# Designing a nanobody against an antibiotic biosynthesis monooxygenase

The target is an antibiotic biosynthesis monooxygenase from an Acidimicrobiaceae bacterium.

Target sequence: MQLIYFETVRDSHDNDDLHATAVADMRVLAEETDGFVQWRDRDEGLTYWGVVIFENEEAAVRWSTHPDHARIHNLAEGGLYASIRTIAFDSVRDKSYRDGA

The binder is a nanobody of 116 residues, numbered sequentially along its chain.

Starting sequence: QVQLVESGGGLVQPGGRLRLSCAASGFDIKYYRLQWYRQSPGTERELVAAISAASGSTDYGDSVKGRFTISRDNAKTTVYLEMNSLKPEDTATYYCSAGAIFTEYWGRGTQVTVSS

Predicted complex (target, then binder):
Amino acid sequence: MQLIYFETVRDSHDNDDLHATAVADMRVLAEETDGFVQWRDRDEGLTYWGVVIFENEEAAVRWSTHPDHARIHNLAEGGLYASIRTIAFDSVRDKSYRDGA
Amino acid sequence: QVQLVESGGGLVQPGGRLRLSCAASGFDIKYYRLQWYRQSPGTERELVAAISAASGSTDYGDSVKGRFTISRDNAKTTVYLEMNSLKPEDTATYYCSAGAIFTEYWGRGTQVTVSS
């Protein structure tokens, strides 16, 4: 699996609505990408962060290179974010525990 | 599956009150602009009320200003329309919608009938 950590920091609340709707469309695009596994996020006011998981790097690259991914980024460009950080991780171990584990 | 389900419609006398609810599932409404539209037979669907994705800004159609109030409860994944001082011309099917920059979702509608 590949996990993409993402973090955005804004320096004011002036663009809260654009940020929220950009997140919405970015998540929809991820969920419609073959190989999508999971999206988890946190909205901590001016700091927004989360993870998106894909089955493999190929799926993650389909999402990140999609033309609509760039369109959403371009609408958010021009001072929306004071900082943006993304980190890609490859899984080396995957374990699940459930009833009686 | 994404779903929006309206409820709370019905038959009411002029001057009456109704509260519409729209329950959302399959997505997180806190990232979406939320809206109520209405449509009568033979007319175009018209905006009734809108509430912003995050800032709390609201907008209303001219014919409902001061009578209707939109609100949202993100924890309950629900949007509301409080309707006061209802008039026969408010008779319509009421639809809720959720919109992002490109994505838009619609409910099936609930009937409101104001009969004199």

The site on the target is mostly helical, with one stretch running from Asp16 to Glu32 and another from Asp68 to Leu75. Strand residues Asp41, Asp43 and Tyr48 complete it. The binder's CDR1 lies against the target's Ala20, Val23 and Ala24, CDR2 meets Asp16 and Asp17, and CDR3 gathers around Asp25.

Every structure and outcome here is computed rather than measured. Each mutant is made from the best design so far, called the template, and compared with it.

## 1. Y31V

The binder's Tyr31, in CDR1, rests on the target's Ala20, Val23, Ala24 and Tyr48 and hydrogen-bonds to Asp41. Against the template, Y31V loses heavily on predicted affinity. No reliable bound arrangement emerges. Valine is probably too short to cover this patch.

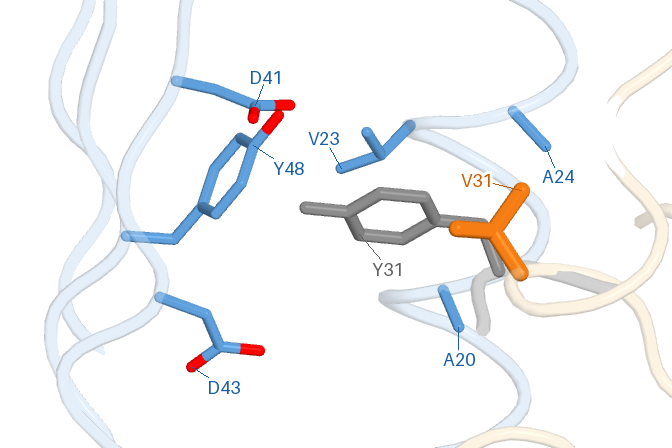
Y31V near the target's Ala20, Val23, Ala24 and Tyr48, with the old side chain gray, the new one orange and target residues blue. Here and below, any dashes link polar atoms that lie close in one sampled model; some don't hold up in repeat predictions, and the text doesn't count them.

## 2. Y31M

Methionine now replaces the same tyrosine on the patch around the target's Val23. Set against the template, Y31M is predicted to be a much weaker binder. Its placement is also uncertain, suggesting that a flexible hydrophobic chain cannot stand in for a flat ring.

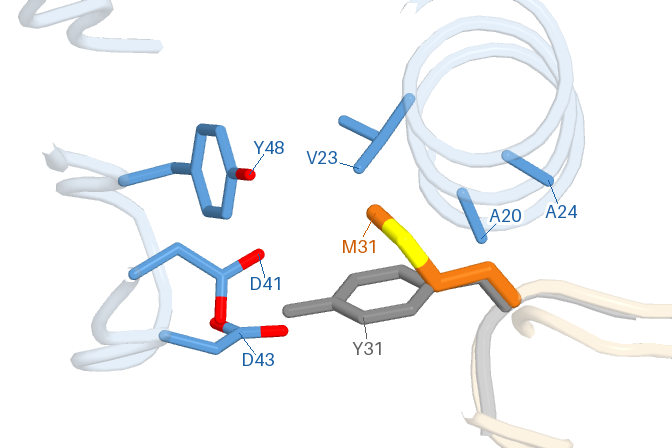
Y31M laid onto the template's pose, near the target's Val23, Asp41 and Tyr48.

## 3. Y31W

Tryptophan takes the place of Tyr31, whose ring packs against the target while its hydroxyl reaches Asp41. Here is the call for Y31W: predicted binding is up.

Trp31 keeps all four packing partners, gives up the Asp41 hydrogen bond and adds contact with the target's Asp43. The binder's Lys30 also gains a salt bridge to Asp43. The broader ring and the new charge pair likely outweigh the lost bond. This mutant becomes the template.

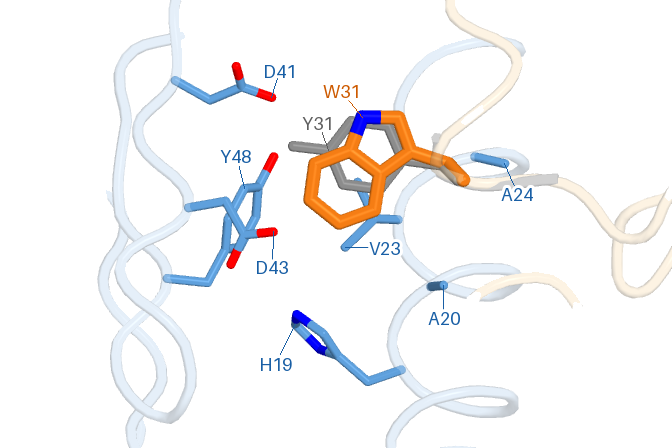
Y31W among the target's Ala20, Val23, Ala24, Asp43 and Tyr48.

## 4. F102Y

The binder's Phe102, in CDR3, lies against the target's Asp25, Arg71, Ile72 and Leu75, and makes a backbone hydrogen bond with Asp25. According to the prediction, F102Y makes the binder no better or worse at holding the target. Tyrosine repeats these contacts, and its hydroxyl apparently finds no useful partner. The template keeps Phe102.

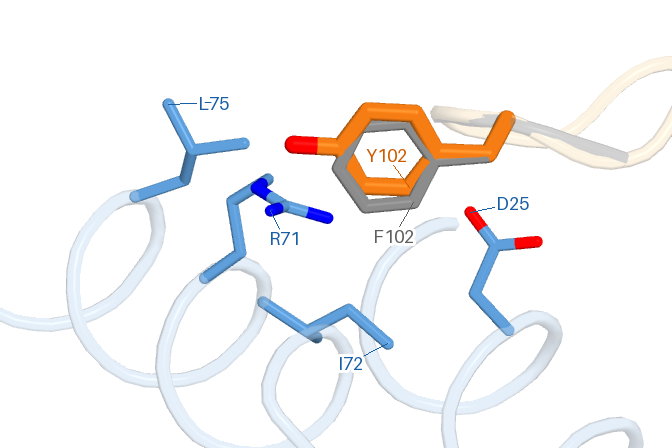
F102Y beside the target's Asp25, Arg71, Ile72 and Leu75.

## 5. A53Q

The binder's Ala53, in CDR2, only grazes the target's Asp17, Ala20 and Thr21. Swapped into the template, A53Q severely impairs predicted binding.

Gln53 packs against Asp17 and Ala20 and hydrogen-bonds to Thr21. Elsewhere, the binder's Lys30 gains packing with Asp43 and its Thr103 with Val28, while its Ile101 loses Ala22. The added contacts do not explain the drop, though the larger side chain may disturb how the loops sit.

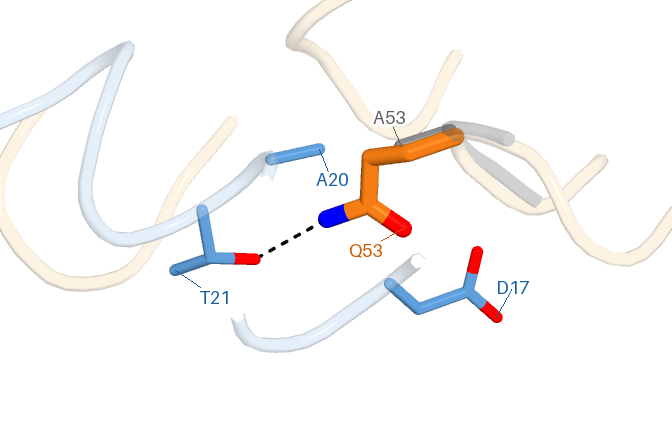
A53Q facing the target's Asp17, Ala20 and Thr21.

## 6. Y32K

The binder's Tyr32, in CDR1, leans on the target's Ala24. If Y32K is introduced, binding is expected to weaken sharply. The mutant has no dependable docked structure. The ring may support the loop or supply packing that lysine cannot, even with acidic target residues nearby.

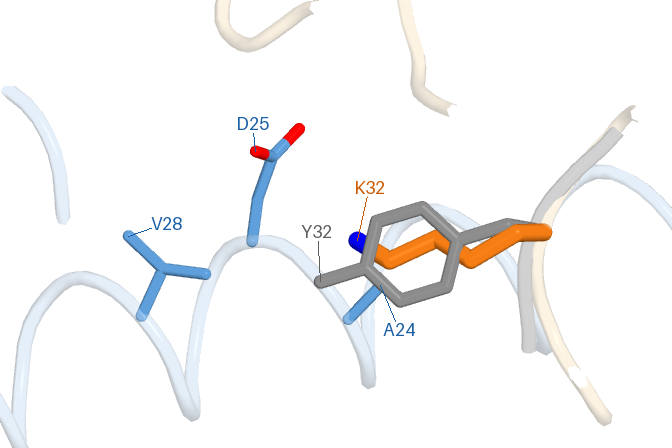
Y32K laid onto the template's pose, near the target's Ala24, Asp25 and Val28.

## 7. F102G

Glycine removes the binder's Phe102 ring from the target's Asp25, Arg71, Ile72 and Leu75. Against the template, F102G loses by a wide margin on predicted affinity. The complex cannot be modelled with confidence. Glycine presumably leaves a gap and loosens a backbone that bonds to Asp25.

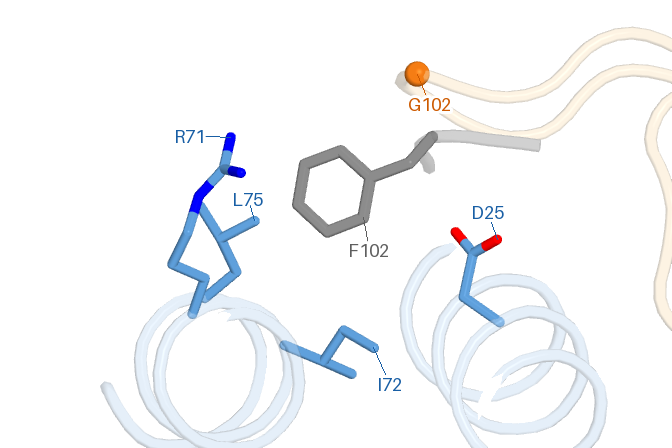
F102G laid onto the template's pose, beside the target's Asp25, Arg71, Ile72 and Leu75.

## 8. T103R

The binder's Thr103, in CDR3, hydrogen-bonds to the target's Asp25 through both backbone and side chain. The T103R mutant, set against the template, is an equivalent binder in the prediction.

Arg103 retains the backbone bond, forms salt bridges with Asp25 and Glu32, and touches Val28. These gains may only repay the lost hydroxyl bond and the cost of ordering a long side chain. Thr103 stays.

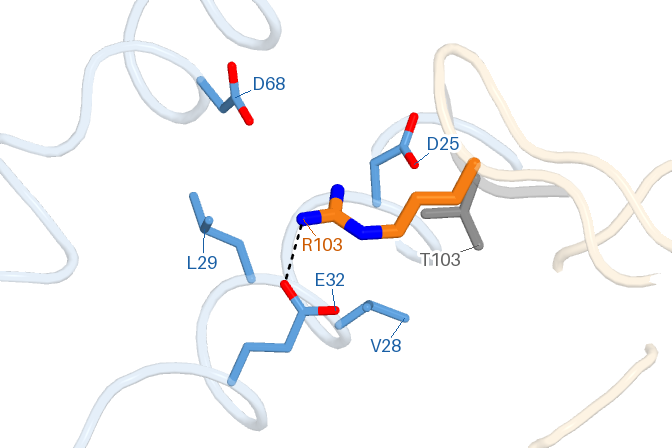
T103R near the target's Asp25, Val28 and Glu32.

## 9. S55H

The binder's Ser55, in CDR2, holds the target's Asp17 with backbone and side-chain hydrogen bonds. For S55H, the computed call is that binding is down. His55 loses both bonds, instead packing against and hydrogen-bonding to Asp16, while the binder's Ala54 gains contact with Asp17. This seems a poor exchange for the paired bonds.

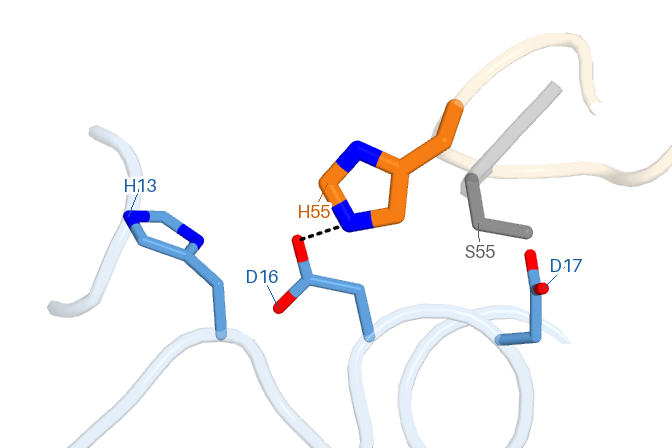
S55H near the target's His13, Asp16 and Asp17.

## 10. S55A

Alanine removes just the hydroxyl with which the binder's Ser55 meets the target's Asp17. According to the prediction, S55A makes the binder far worse at holding the target.

Ala55 has no lasting contact with the target, and a new backbone bond from the binder's Ala53 to Asp17 does not compensate. The hydroxyl appears to anchor the loop. Histidine may have cost less because it found another partner.

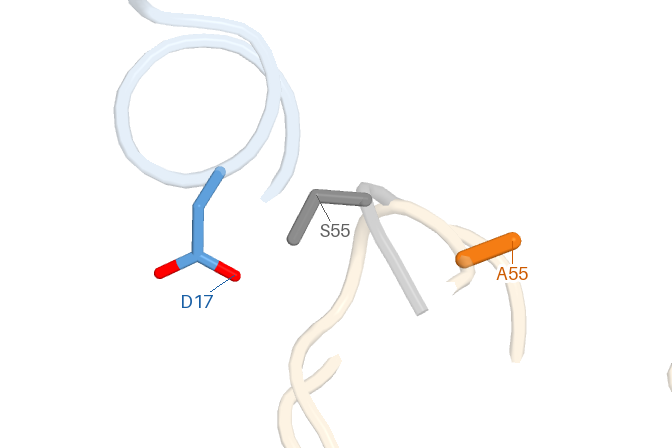
S55A beside the target's Asp17.

## 11. T103L

Leucine replaces the binder's Thr103, which bonds twice to the target's Asp25. Placed in the template, T103L greatly impairs modelled binding. No convincing pose is found. Unlike threonine or arginine, leucine offers the carboxylate no polar side-chain partner, which is the likely problem.

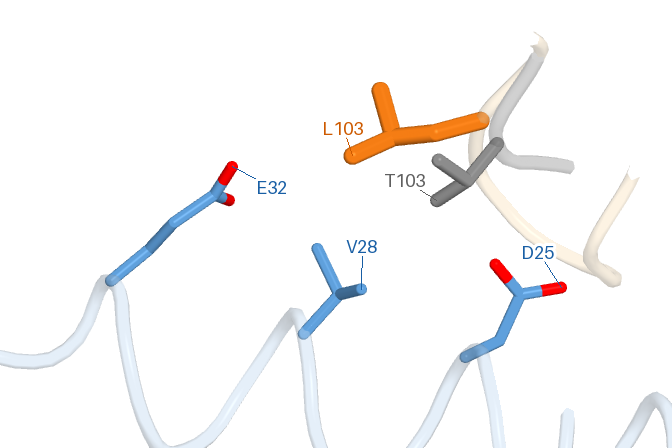
T103L laid onto the template's pose, near the target's Asp25, Val28 and Glu32.

## 12. F102R

Arginine replaces the binder's Phe102, which contacts the target's Asp25, Arg71, Ile72 and Leu75. If F102R is introduced, binding is predicted to improve.

Arg102 keeps the backbone bond and packing with Asp25, lies against Asp68, and forms salt bridges with Glu32 and Asp68. It gives up the ring's other packing and brings a like charge close to Arg71. Pairing with two carboxylates apparently outweighs these costs. The new template carries Y31W+F102R.

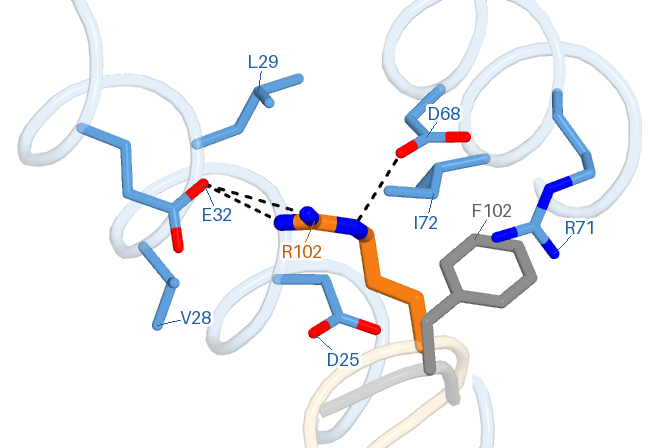
F102R among the target's Asp25, Glu32, Asp68 and Arg71.

## 13. T103S

Serine removes a methyl group from the binder's Thr103, a hydrogen-bond partner of the target's Asp25. Against the template, T103S loses on predicted affinity. Both bonds survive, so the contacts leave the result unexplained. Threonine's branch may help hold the hydroxyl in position.

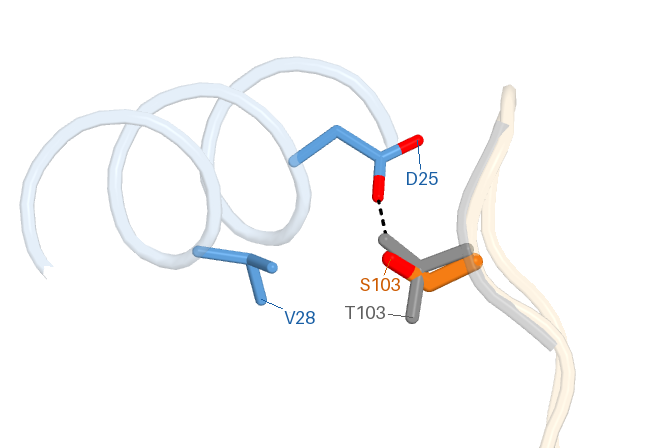
T103S near the target's Asp25 and Val28.

## 14. A53G

Glycine strips the methyl from the binder's Ala53, which lightly brushes the target's Asp17, Ala20 and Thr21. Compared with the template, A53G is computed to be a much weaker binder.

Gly53 only skims Asp17, and the binder's Ser52 gains a hydrogen bond to that residue. Since glutamine also fares poorly, alanine may be just the size to fill this space and steady the loop.

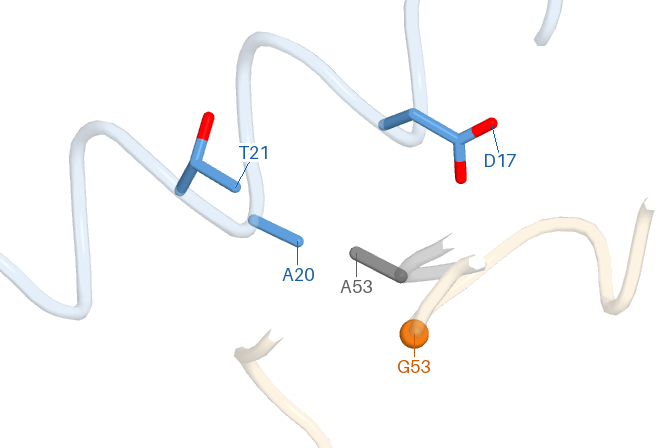
A53G facing the target's Asp17, Ala20 and Thr21.

## 15. I101F

The binder's Ile101, in CDR3, nestles against the target's Thr21, Ala22 and Leu75, with a backbone hydrogen bond to Asp25. The call for I101F is that predicted binding is down. Phe101 preserves all of this and also reaches Leu18. The contacts give no clear reason for the loss, but a rigid ring may fit less comfortably than isoleucine.

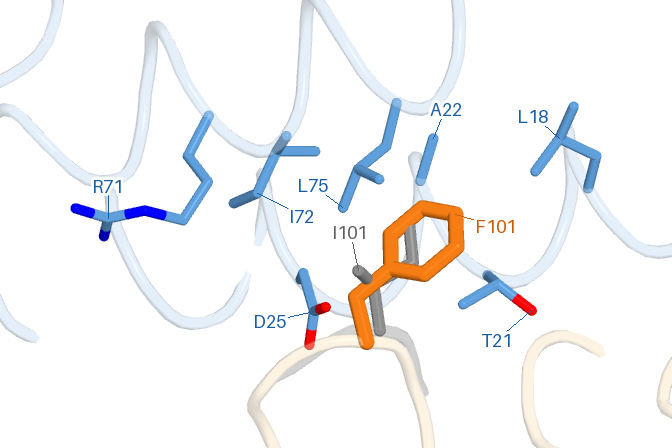
I101F among the target's Leu18, Thr21, Ala22 and Leu75.

## 16. A54N

The binder's Ala54, in CDR2, touches the target's Asp16 and makes a backbone hydrogen bond with Asp17. In the prediction, A54N makes the binder worse at holding the target. Asn54 keeps both contacts and adds a hydrogen bond to the Asp16 backbone. The loss has no obvious cause, although that bond may not repay the cost of taking the amide out of water.

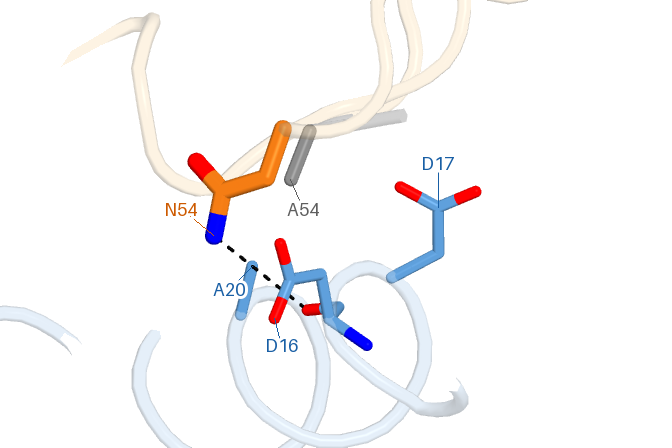
A54N near the target's Asp16, Asp17 and Ala20.

## 17. W31Q

The binder's Trp31 covers the target's Ala20, Val23, Ala24, Asp43 and Tyr48. Swapped into the template, W31Q strongly impairs predicted binding. The mutant cannot be placed reliably. Together with valine and methionine, glutamine suggests that this patch needs an aromatic face.

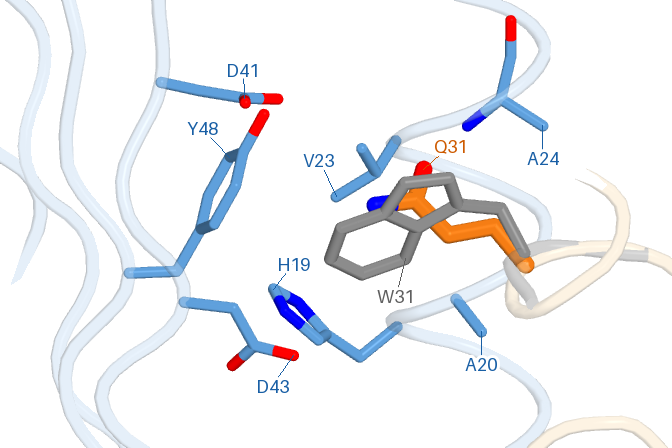
W31Q laid onto the template's pose, near the target's Ala20, Val23, Ala24 and Tyr48.

## 18. A100Q

The binder's Ala100, in CDR3, sits against the target's Thr21. With A100Q introduced, binding is expected to weaken greatly. No trustworthy complex results, possibly because glutamine has too little room against the helix.

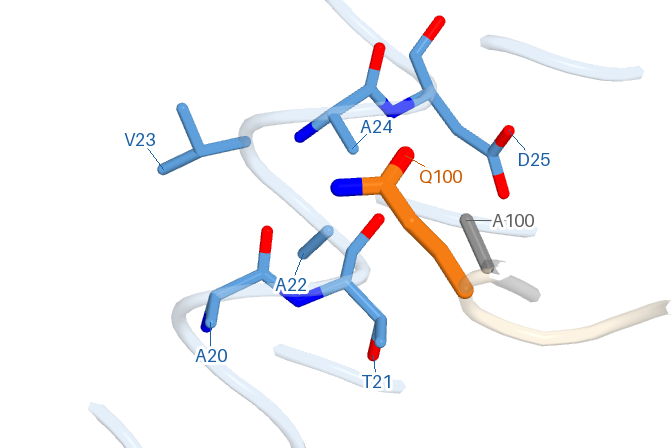
A100Q laid onto the template's pose, near the target's Thr21, Ala24 and Asp25.

## 19. R102E

Glutamate reverses the charge of the binder's Arg102, which pairs with the target's Glu32 and Asp68. Against the template, R102E loses heavily on predicted affinity.

Glu102 keeps its Asp25 contacts and pairs with Arg71, but both earlier salt bridges vanish, and the binder's Ile101 loses Leu75. One positive partner probably cannot offset placing a carboxylate among several acidic residues.

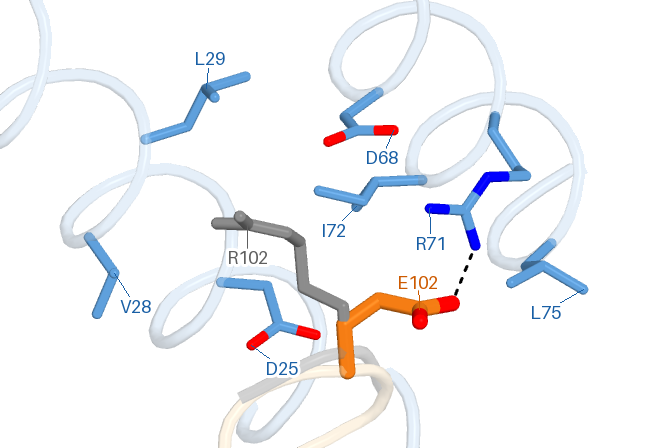
R102E near the target's Asp25, Asp68, Arg71 and Leu75.

## What this target wants from a binder

The best design is Y31W+F102R, predicted to bind far better than the starting nanobody and with a confidently modelled interface.

Final sequence: QVQLVESGGGLVQPGGRLRLSCAASGFDIKWYRLQWYRQSPGTERELVAAISAASGSTDYGDSVKGRFTISRDNAKTTVYLEMNSLKPEDTATYYCSAGAIRTEYWGRGTQVTVSS

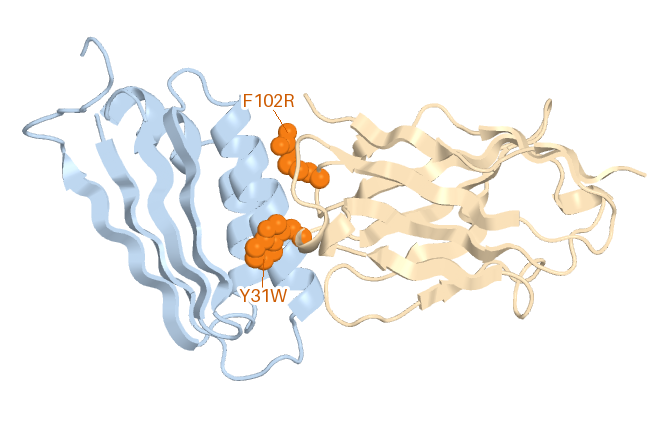
The final complex, with the target pale blue, the binder pale orange and the side chains that differ from the start as orange spheres.

In CDR1, the predictions favor a broad aromatic at binder position 31, best of all tryptophan, over the target's Ala20, Val23, Ala24 and Tyr48. Beside it, Lys30 pairs with the target's Asp43, and tyrosine is preferred to lysine at position 32.

In CDR2, they favor small side chains: alanine at 53 and 54, and serine at 55 for its paired bonds to the target's Asp17.

In CDR3, they favor backbone bonds from positions 101 to 103 to the target's Asp25, with compact Ala100 and branched Ile101 against the helix. Position 102 tolerates phenylalanine or tyrosine but does best with arginine reaching the target's Glu32 and Asp68. Position 103 suits threonine, with arginine level in the Phe102 template and serine falling short.

The predictions argue against non-aromatic residues at 31, glycine at 53 or 102, glutamate at 102, and nonpolar replacements at 55 or 103. They also discourage the bulkier residues tried at 53, 54, 100 and 101, even where these add contacts.